Designing a minibinder against a PemK/MazF family toxin

The target is a type II toxin-antitoxin system PemK/MazF family toxin from Lactobacillales.

Target sequence: MVAIGEAYLGKVSFVDGFKPLYSRPYLVIEMLPSGVCILNVSSSKGKESKLLLATNYELKQYNPPFVKPSFVKLDSKKFISFEELQTLKLLSNGKKLNSSDLNNILRKTKSFSF

Starting binder: MSAEEETELEKRLLAELQSLKNKAEAVGEDEEKAAKLEKEYLPVLEELLEFYKKNGMVEQAKYAERKVEFYKQDIKDNE

Computed backbone of the complex, before any changes:
């Protein structure tokens, strides 16, 4: 059962069918009848300057579901079908991001996805 | 460069791209190693793009250029 605040690892395809060369984490932020919406998540280590961008939200309590200090790219919202989601690996046995960070992300992402 | 040498160059570049892709898959969850392999993938793609441009292979060059731009952005986004 998929839930908002769960994280997945994999290579989500872009419109042209191009895939990243390596797996990266994603955060589920919206449930839809045929799939979910996700945001890209990136490790903060070595990328501290990127935390200055308003579109990047630094997680205050990243674990669970992430194992490293991380930020969420608020402008990276993408729909994927449940079929594609099943090809990805569920992180931390489905443990969800804490509600404080999650609620902030849900509110802020609306400012960058209209 | 002769037609035979150009054909062999294209084959070599395509094989190198596939090799890097296979290595990145084999690394598994080591994101740092996989990201390094992605950074190595881009210049090989750029060389292939230049090959297609030089040889007037317009459709292959358009596809390669879109792929180059994709990986430039993905690398930048994860740097």
């Amino acid at each position: 059962m998929v839930a908002i605040g769960e994280a997945y690892l994999g290579k989500v395809s872009f419109v042209d069918g191009f895939k990243p060369l390596y797996s990266r984490p994603y955060l589920v932020i919206e449930m839809l009848p045929s799939g979910v919406c996700i945001l890209n998540v990136s490790s903060s280590k070595g990328k501290e300057s990127k935390l200055l961008l308003a579109t990047n939200y630094e997680l205050k309590q990243y674990n669970p579901p992430f194992v490293k200090p991380s930020f969420v790219k608020l402008d990276s919202k993408k729909f994927i079908s449940f079929e594609e989601l099943q090809t990805l690996k569920l992180l931390s046995n489905g443990k969800k991001l804490n509600s404080s960070d999650l609620n902030n992300i849900l509110r802020k992402t609306k400012s960058f996805s209209f | 460069m002769s037609a035979e040498e150009e054909t062999e160059l294209e084959k070599r570049l395509l094989a190198e791209l596939q090799s890097l892709k296979n290595k990145a898959e084999a690394v598994g969850e080591d994101e740092e190693k996989a990201a390094k392999l992605e950074k190595e993938y881009l210049p090989v793609l750029e060389e292939l793009l230049e090959f297609y441009k030089k040889n007037g292979m317009v459709e292959q060059a358009k596809y390669a250029e879109r792929k180059v731009e994709f990986y430039k952005q993905d690398i930048k986004d994860n740097e």

All structures and outcomes described here are computed predictions, not laboratory measurements.

What happens if the first candidate changes binder alanine 34, which rests against target Tyr22, to methionine?

Result: It is predicted to bind worse, and no reliable pose emerges. This spot on the binder's second helix probably lacks room for a long side chain.

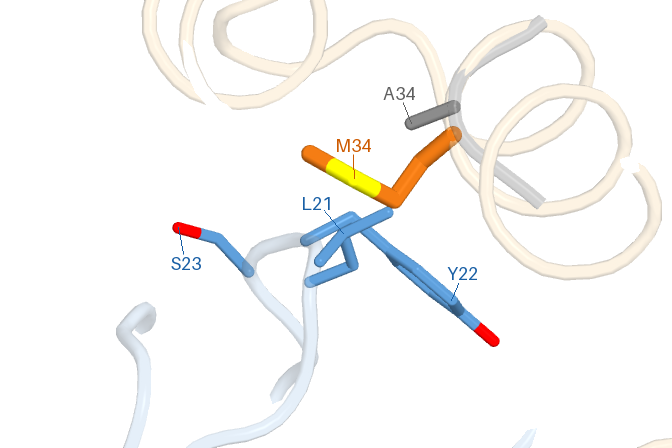
Alanine 34 to methionine, overlaid on the parent's pose, with the old side chain gray, the new one orange and target Leu21, Tyr22 and Ser23 blue. Here and below, any dashes link polar atoms that lie close in one sampled model; only those that persist from model to model count as bonds in the text.

In the binder's first helix, Glu25 forms a salt bridge with target Lys11. What does shortening glutamate 25 to aspartate do?

Result: The modelled interaction gets stronger, and this candidate becomes the parent sequence for subsequent mutations. The salt bridge survives, while binder Lys21, Tyr71 and Asn78 gain contacts with target Leu21, Pro20 and Lys73, respectively. The shorter acid may draw the surfaces together.

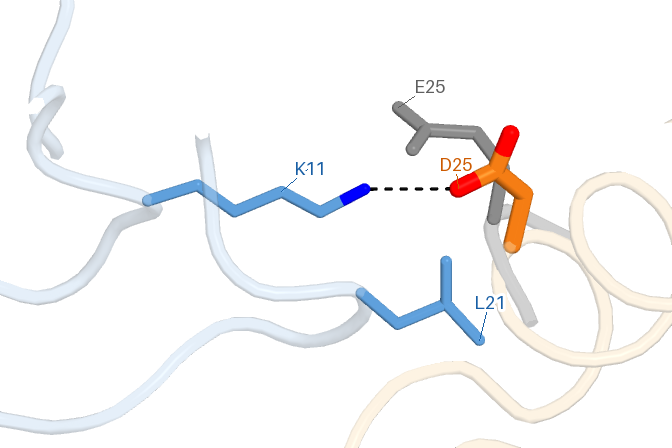
Glutamate 25 to aspartate, with target Lys11 and Leu21.

Binder Glu29, in a loop, pairs with target Lys89. How does glutamate 29 to tryptophan fare?

Result: The mutation is predicted to destabilize the complex. The ring spreads over target Leu9, Pro25, Val67 and nearby residues, but the salt bridge goes, as does binder Glu38's hydrogen bond to the target backbone. The added packing apparently cannot repay such losses.

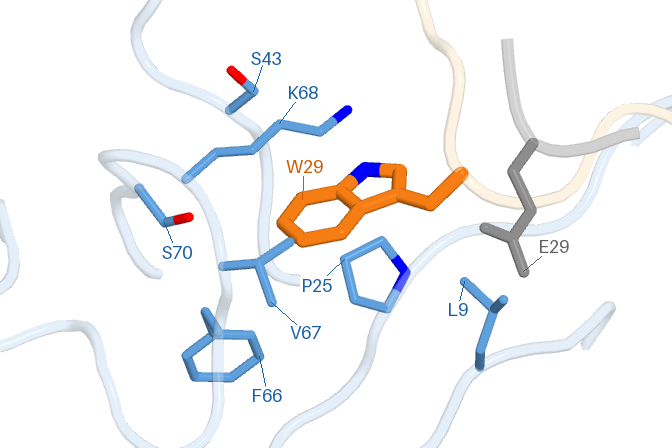
Glutamate 29 to tryptophan, with target residues including Leu9, Pro25 and Val67.

The binder's terminal residue only grazes target Lys47 and Lys50. What if it is neutralized, glutamate 79 to glutamine?

Result: Predicted binding is worse. Gln79 remains peripheral, so the contacts explain little, though attraction to the lysines may be reduced.

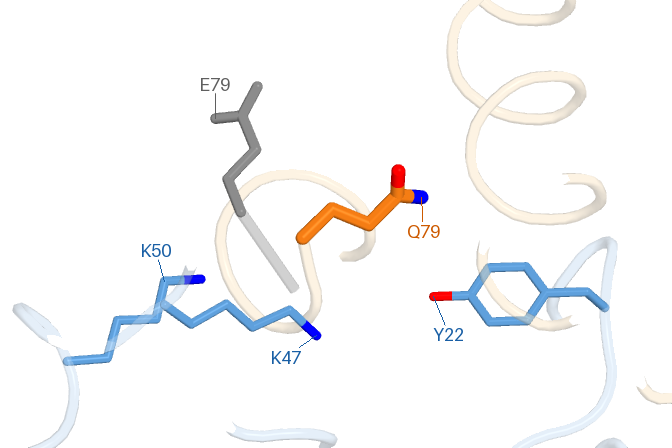
Glutamate 79 to glutamine, with target Tyr22, Lys47 and Lys50.

What about combining binder lysine 21 to phenylalanine, alanine 34 to isoleucine and glutamate 79 to valine? The lysine lies against target Leu21, the alanine meets target Tyr22, and the glutamate brushes target Lys47 and Lys50.

Result: The modelled interaction gets far weaker, with no dependable pose. Crowding at position 34 would fit the methionine result, but the mutations cannot be separated.

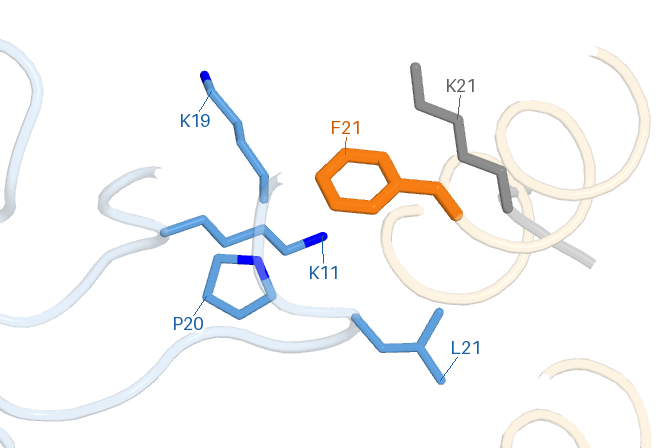
Lysine 21 to phenylalanine, with target Lys11, Lys19, Pro20 and Leu21.

What follows from changing binder alanine 34 to glycine, removing the methyl group that meets target Tyr22?

Result: This candidate is predicted to bind better and becomes the parent sequence. Gly34 hardly touches the tyrosine, suggesting that clearance here is worth more than contact, even though glycine usually costs a helix some stability.

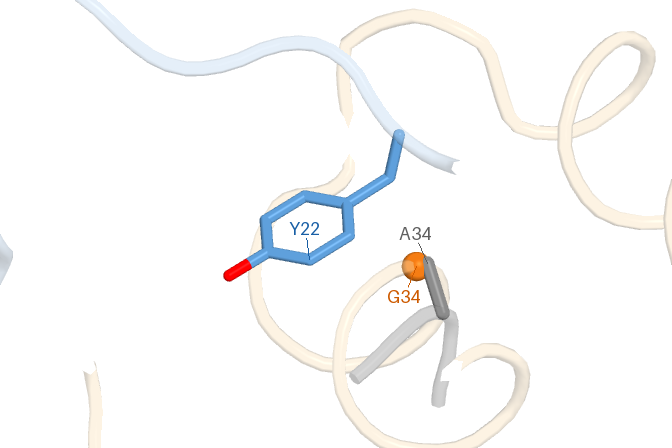
Alanine 34 to glycine, with target Tyr22.

Binder Glu29 now contacts target Leu9 and Lys89, while Tyr63 and Arg66, on the binder's third helix, lean on target Phe18. How do glutamate 29 to tyrosine, tyrosine 63 to histidine and arginine 66 to isoleucine perform together?

Result: They are predicted to stabilize the complex, and all three enter the parent sequence. Tyr29 covers target Leu9, Pro25, Val67 and Leu91, a hydrophobic patch that plausibly suits a ring. His63 and Ile66 stay against target Phe18, and binder Glu31 gains a hydrogen bond to the backbone of target Ser43. This comparison alone credits no single mutation.

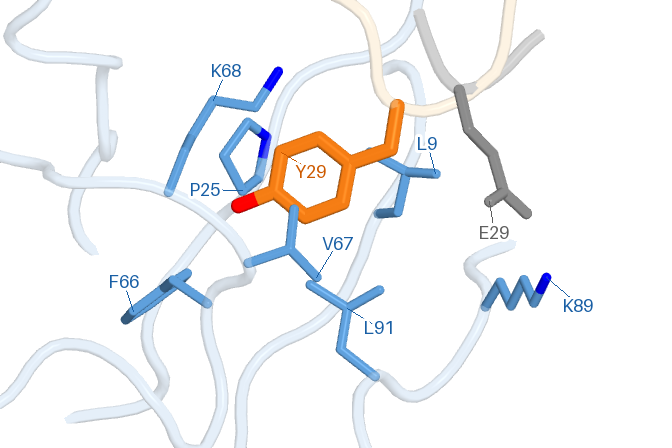
Glutamate 29 to tyrosine, with target residues including Leu9, Pro25, Val67 and Leu91.

The backbone of binder Glu79 now hydrogen-bonds to target Lys50. What is the effect of glutamate 79 to aspartate?

Result: Predicted binding is about the same, so glutamate stays. Asp79 only skims the lysine, which suggests that the hydrogen bond contributes little.

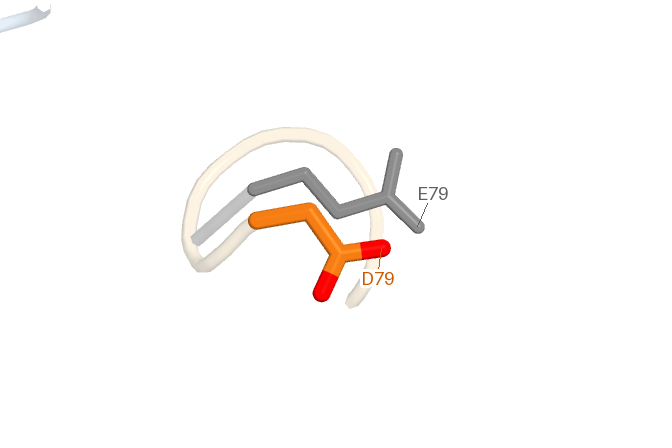
Glutamate 79 to aspartate, with no target residue near enough to draw.

What if the binder takes alanine 24 to threonine, glutamate 31 to asparagine and glycine 34 to phenylalanine? The alanine touches target Leu21, the glutamate meets target Pro25, Ser42 and Ser43, and the glycine sits near target Tyr22.

Result: The candidate is predicted to bind far worse and cannot be placed with confidence. Bulk at position 34 is again a suspect, although either companion mutation could contribute.

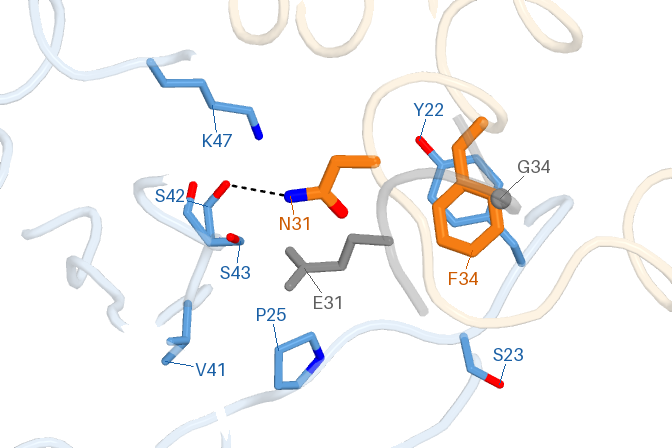
Glutamate 31 to asparagine and glycine 34 to phenylalanine, with target residues including Tyr22, Pro25 and Ser43.

Binder Lys21 touches target Leu21 near the like-charged target Lys11, and binder Gly28 grazes target Leu9 and Ser23. Binder Tyr71 lies against target Pro20 and Leu21 and hydrogen-bonds to the backbone of target Lys19. What comes of lysine 21 to arginine, glycine 28 to asparagine and tyrosine 71 to arginine?

Result: The modelled interaction gets much weaker. Arg71 keeps the hydrogen bond but loses the ring's packing, while Arg21 and Asn28 make only faint contact. Poorer coverage of target Pro20 and Leu21 is a likely cause, though no mutation is isolated.

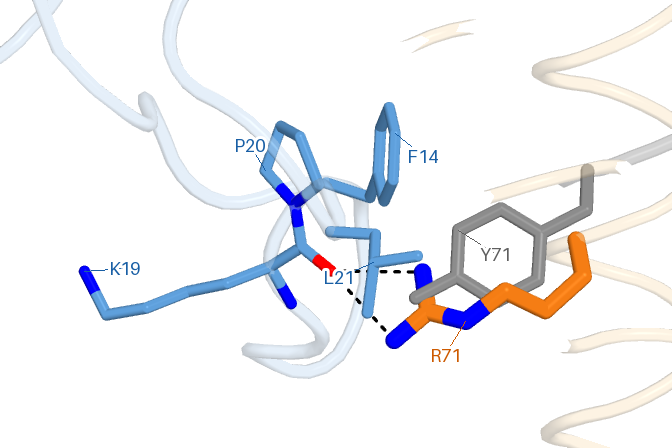
Tyrosine 71 to arginine, with target Phe14, Lys19, Pro20 and Leu21.

Binder Tyr29 spans target Leu9, Pro25, Val67 and Leu91. How does tyrosine 29 to serine compare?

Result: It is predicted to bind worse. Serine reaches only target Leu9, supporting the idea that the ring's broader hydrophobic contact is useful.

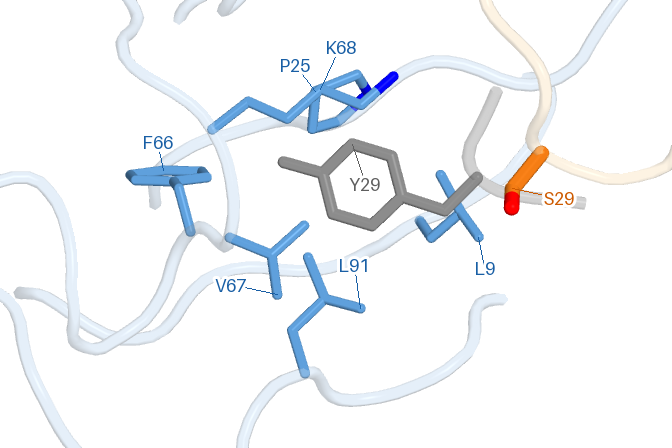
Tyrosine 29 to serine, with target residues including Leu9, Pro25, Val67 and Leu91.

What about changing binder histidine 63, which sits against target Phe18, to asparagine?

Result: The modelled interaction is essentially unchanged, and histidine is kept. Asn63 touches the same phenylalanine, so a ring seems unnecessary here.

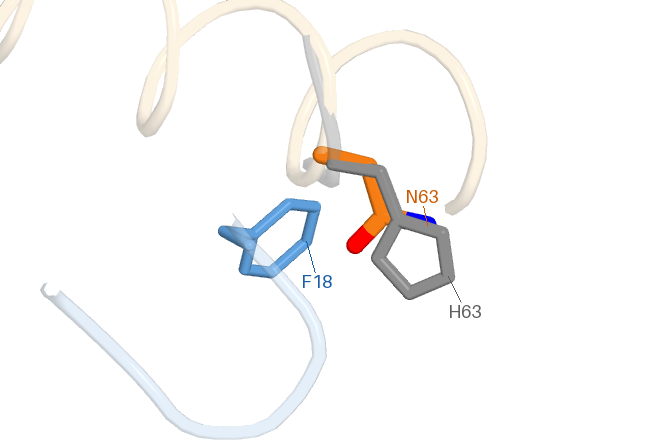
Histidine 63 to asparagine, with target Phe18.

Binder Glu79 bonds to target Lys50 through its backbone. What does reversing its charge, glutamate 79 to arginine, do?

Result: Predicted binding hardly moves, and the parent sequence stands. Arg79 only brushes target Ser49 and Lys50. This tolerance casts doubt on a simple charge explanation for the glutamine result, although that came from an earlier parent.

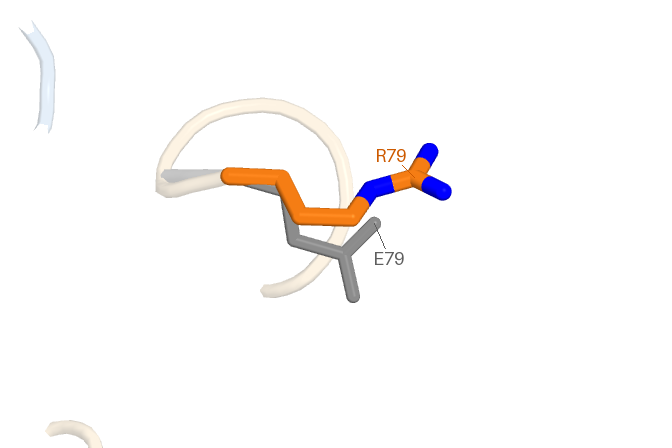
Glutamate 79 to arginine, with no target residue within drawing range.

In the binder's second helix, Gly34 and Leu37 lightly touch target Tyr22 and Leu21, respectively, and Tyr41 rests on that same leucine. How do glycine 34 to glutamine, leucine 37 to tyrosine and tyrosine 41 to isoleucine fare?

Result: They are predicted to destabilize the complex greatly, leaving no trustworthy pose. The cause is unresolved, but another enlarged residue 34 fits the crowding explanation.

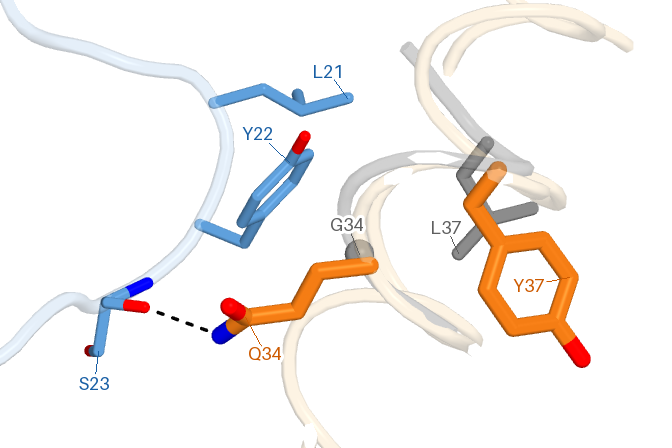
Glycine 34 to glutamine and leucine 37 to tyrosine, with target Leu21, Tyr22 and Ser23.

Binder Ala24 nestles against target Leu21. What happens with alanine 24 to phenylalanine?

Result: The modelled interaction gets weaker. The ring reaches target Leu21 and Tyr22, but binder Asp25 loses its salt bridge and binder Lys21 its packing. The extra bulk may displace the first helix.

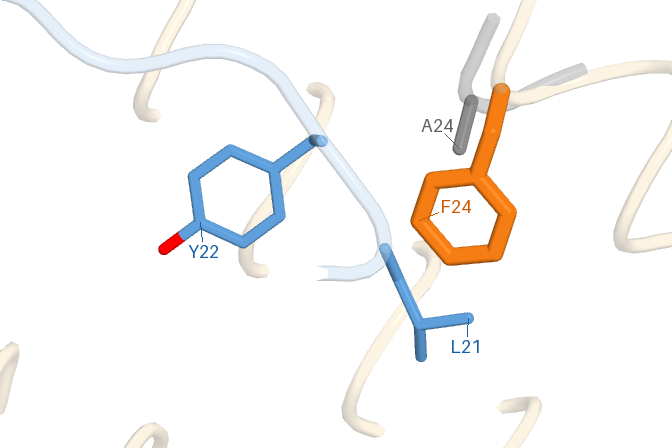
Alanine 24 to phenylalanine, with target Leu21 and Tyr22.

In the binder's third helix, Asp74 forms a salt bridge with target Arg24. What does aspartate 74 to methionine bring?

Result: The candidate is predicted to bind worse. Met74 settles against target Phe14 and Pro20, while binder Phe70 and Tyr71 lose contact with that proline. It seems to sacrifice a charge pair for packing its neighbors already supplied.

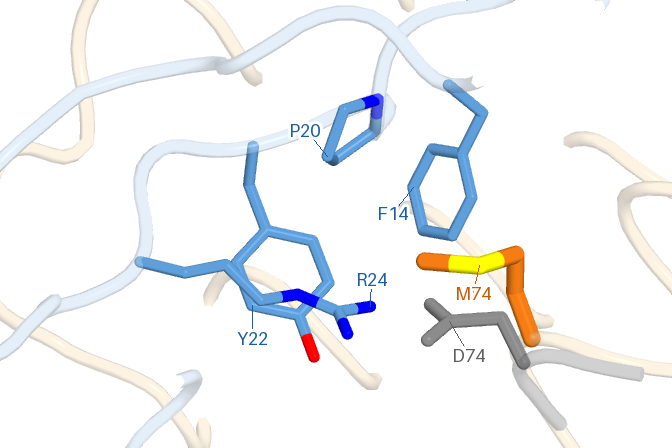
Aspartate 74 to methionine, with target Phe14, Pro20, Tyr22 and Arg24.

Binder Glu38, on the second helix, lies against target Tyr22. How does glutamate 38 to tyrosine turn out?

Result: It is predicted to bind far worse. Tyr38 retains that contact and adds packing and a backbone hydrogen bond with target Leu21, but binder Lys21, Glu31 and Phe70 each lose some packing. The ring may shift the interface, though the contacts do not fully explain so large an effect.

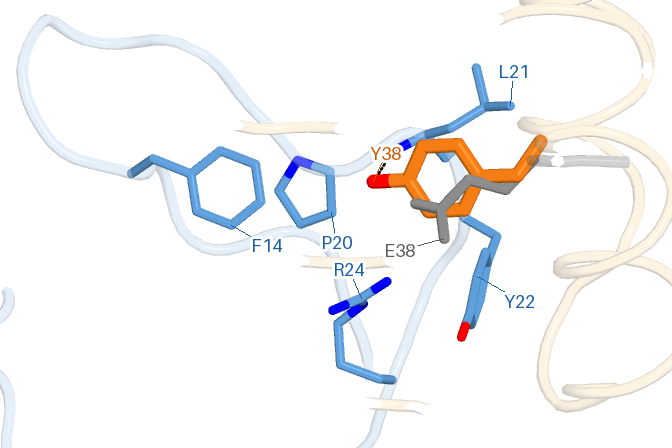
Glutamate 38 to tyrosine, with target residues including Leu21, Tyr22 and Arg24.

The best design overall carries glutamate 25 to aspartate, glutamate 29 to tyrosine, alanine 34 to glycine, tyrosine 63 to histidine and arginine 66 to isoleucine. It is predicted to bind far better than the starting binder, with a confidently modelled interface.

Final binder: MSAEEETELEKRLLAELQSLKNKADAVGYDEEKGAKLEKEYLPVLEELLEFYKKNGMVEQAKHAEIKVEFYKQDIKDNE

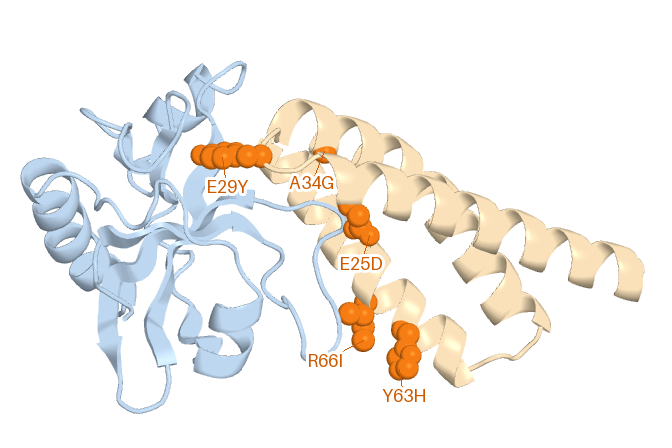
The final complex, with the target pale blue, the binder pale orange and side chains that differ from the start as orange spheres.

The predictions favor a binder that fits closely around the target loop from Phe14 to Tyr22. Aromatic binder residues Tyr41, Phe70 and Tyr71 supply much of the packing, while positions 63, 66 and 67 meet target Phe18, with histidine or asparagine serving about equally at 63. Binder Tyr29 covers the hydrophobic patch around target Leu9 and Pro25. Short acids are favored at binder positions 25 and 74, opposite target Lys11 and Arg24, whereas position 79 shows no clear charge preference.

The predictions also favor leaving room beside target Leu21 and Tyr22, with glycine at binder position 34, alanine at 24 and glutamate at 38. They argue against larger residues at those sites, against stripping the ring from position 29 and probably 71, and against adding hydrophobic contact at the expense of the salt bridges from 25 and 74.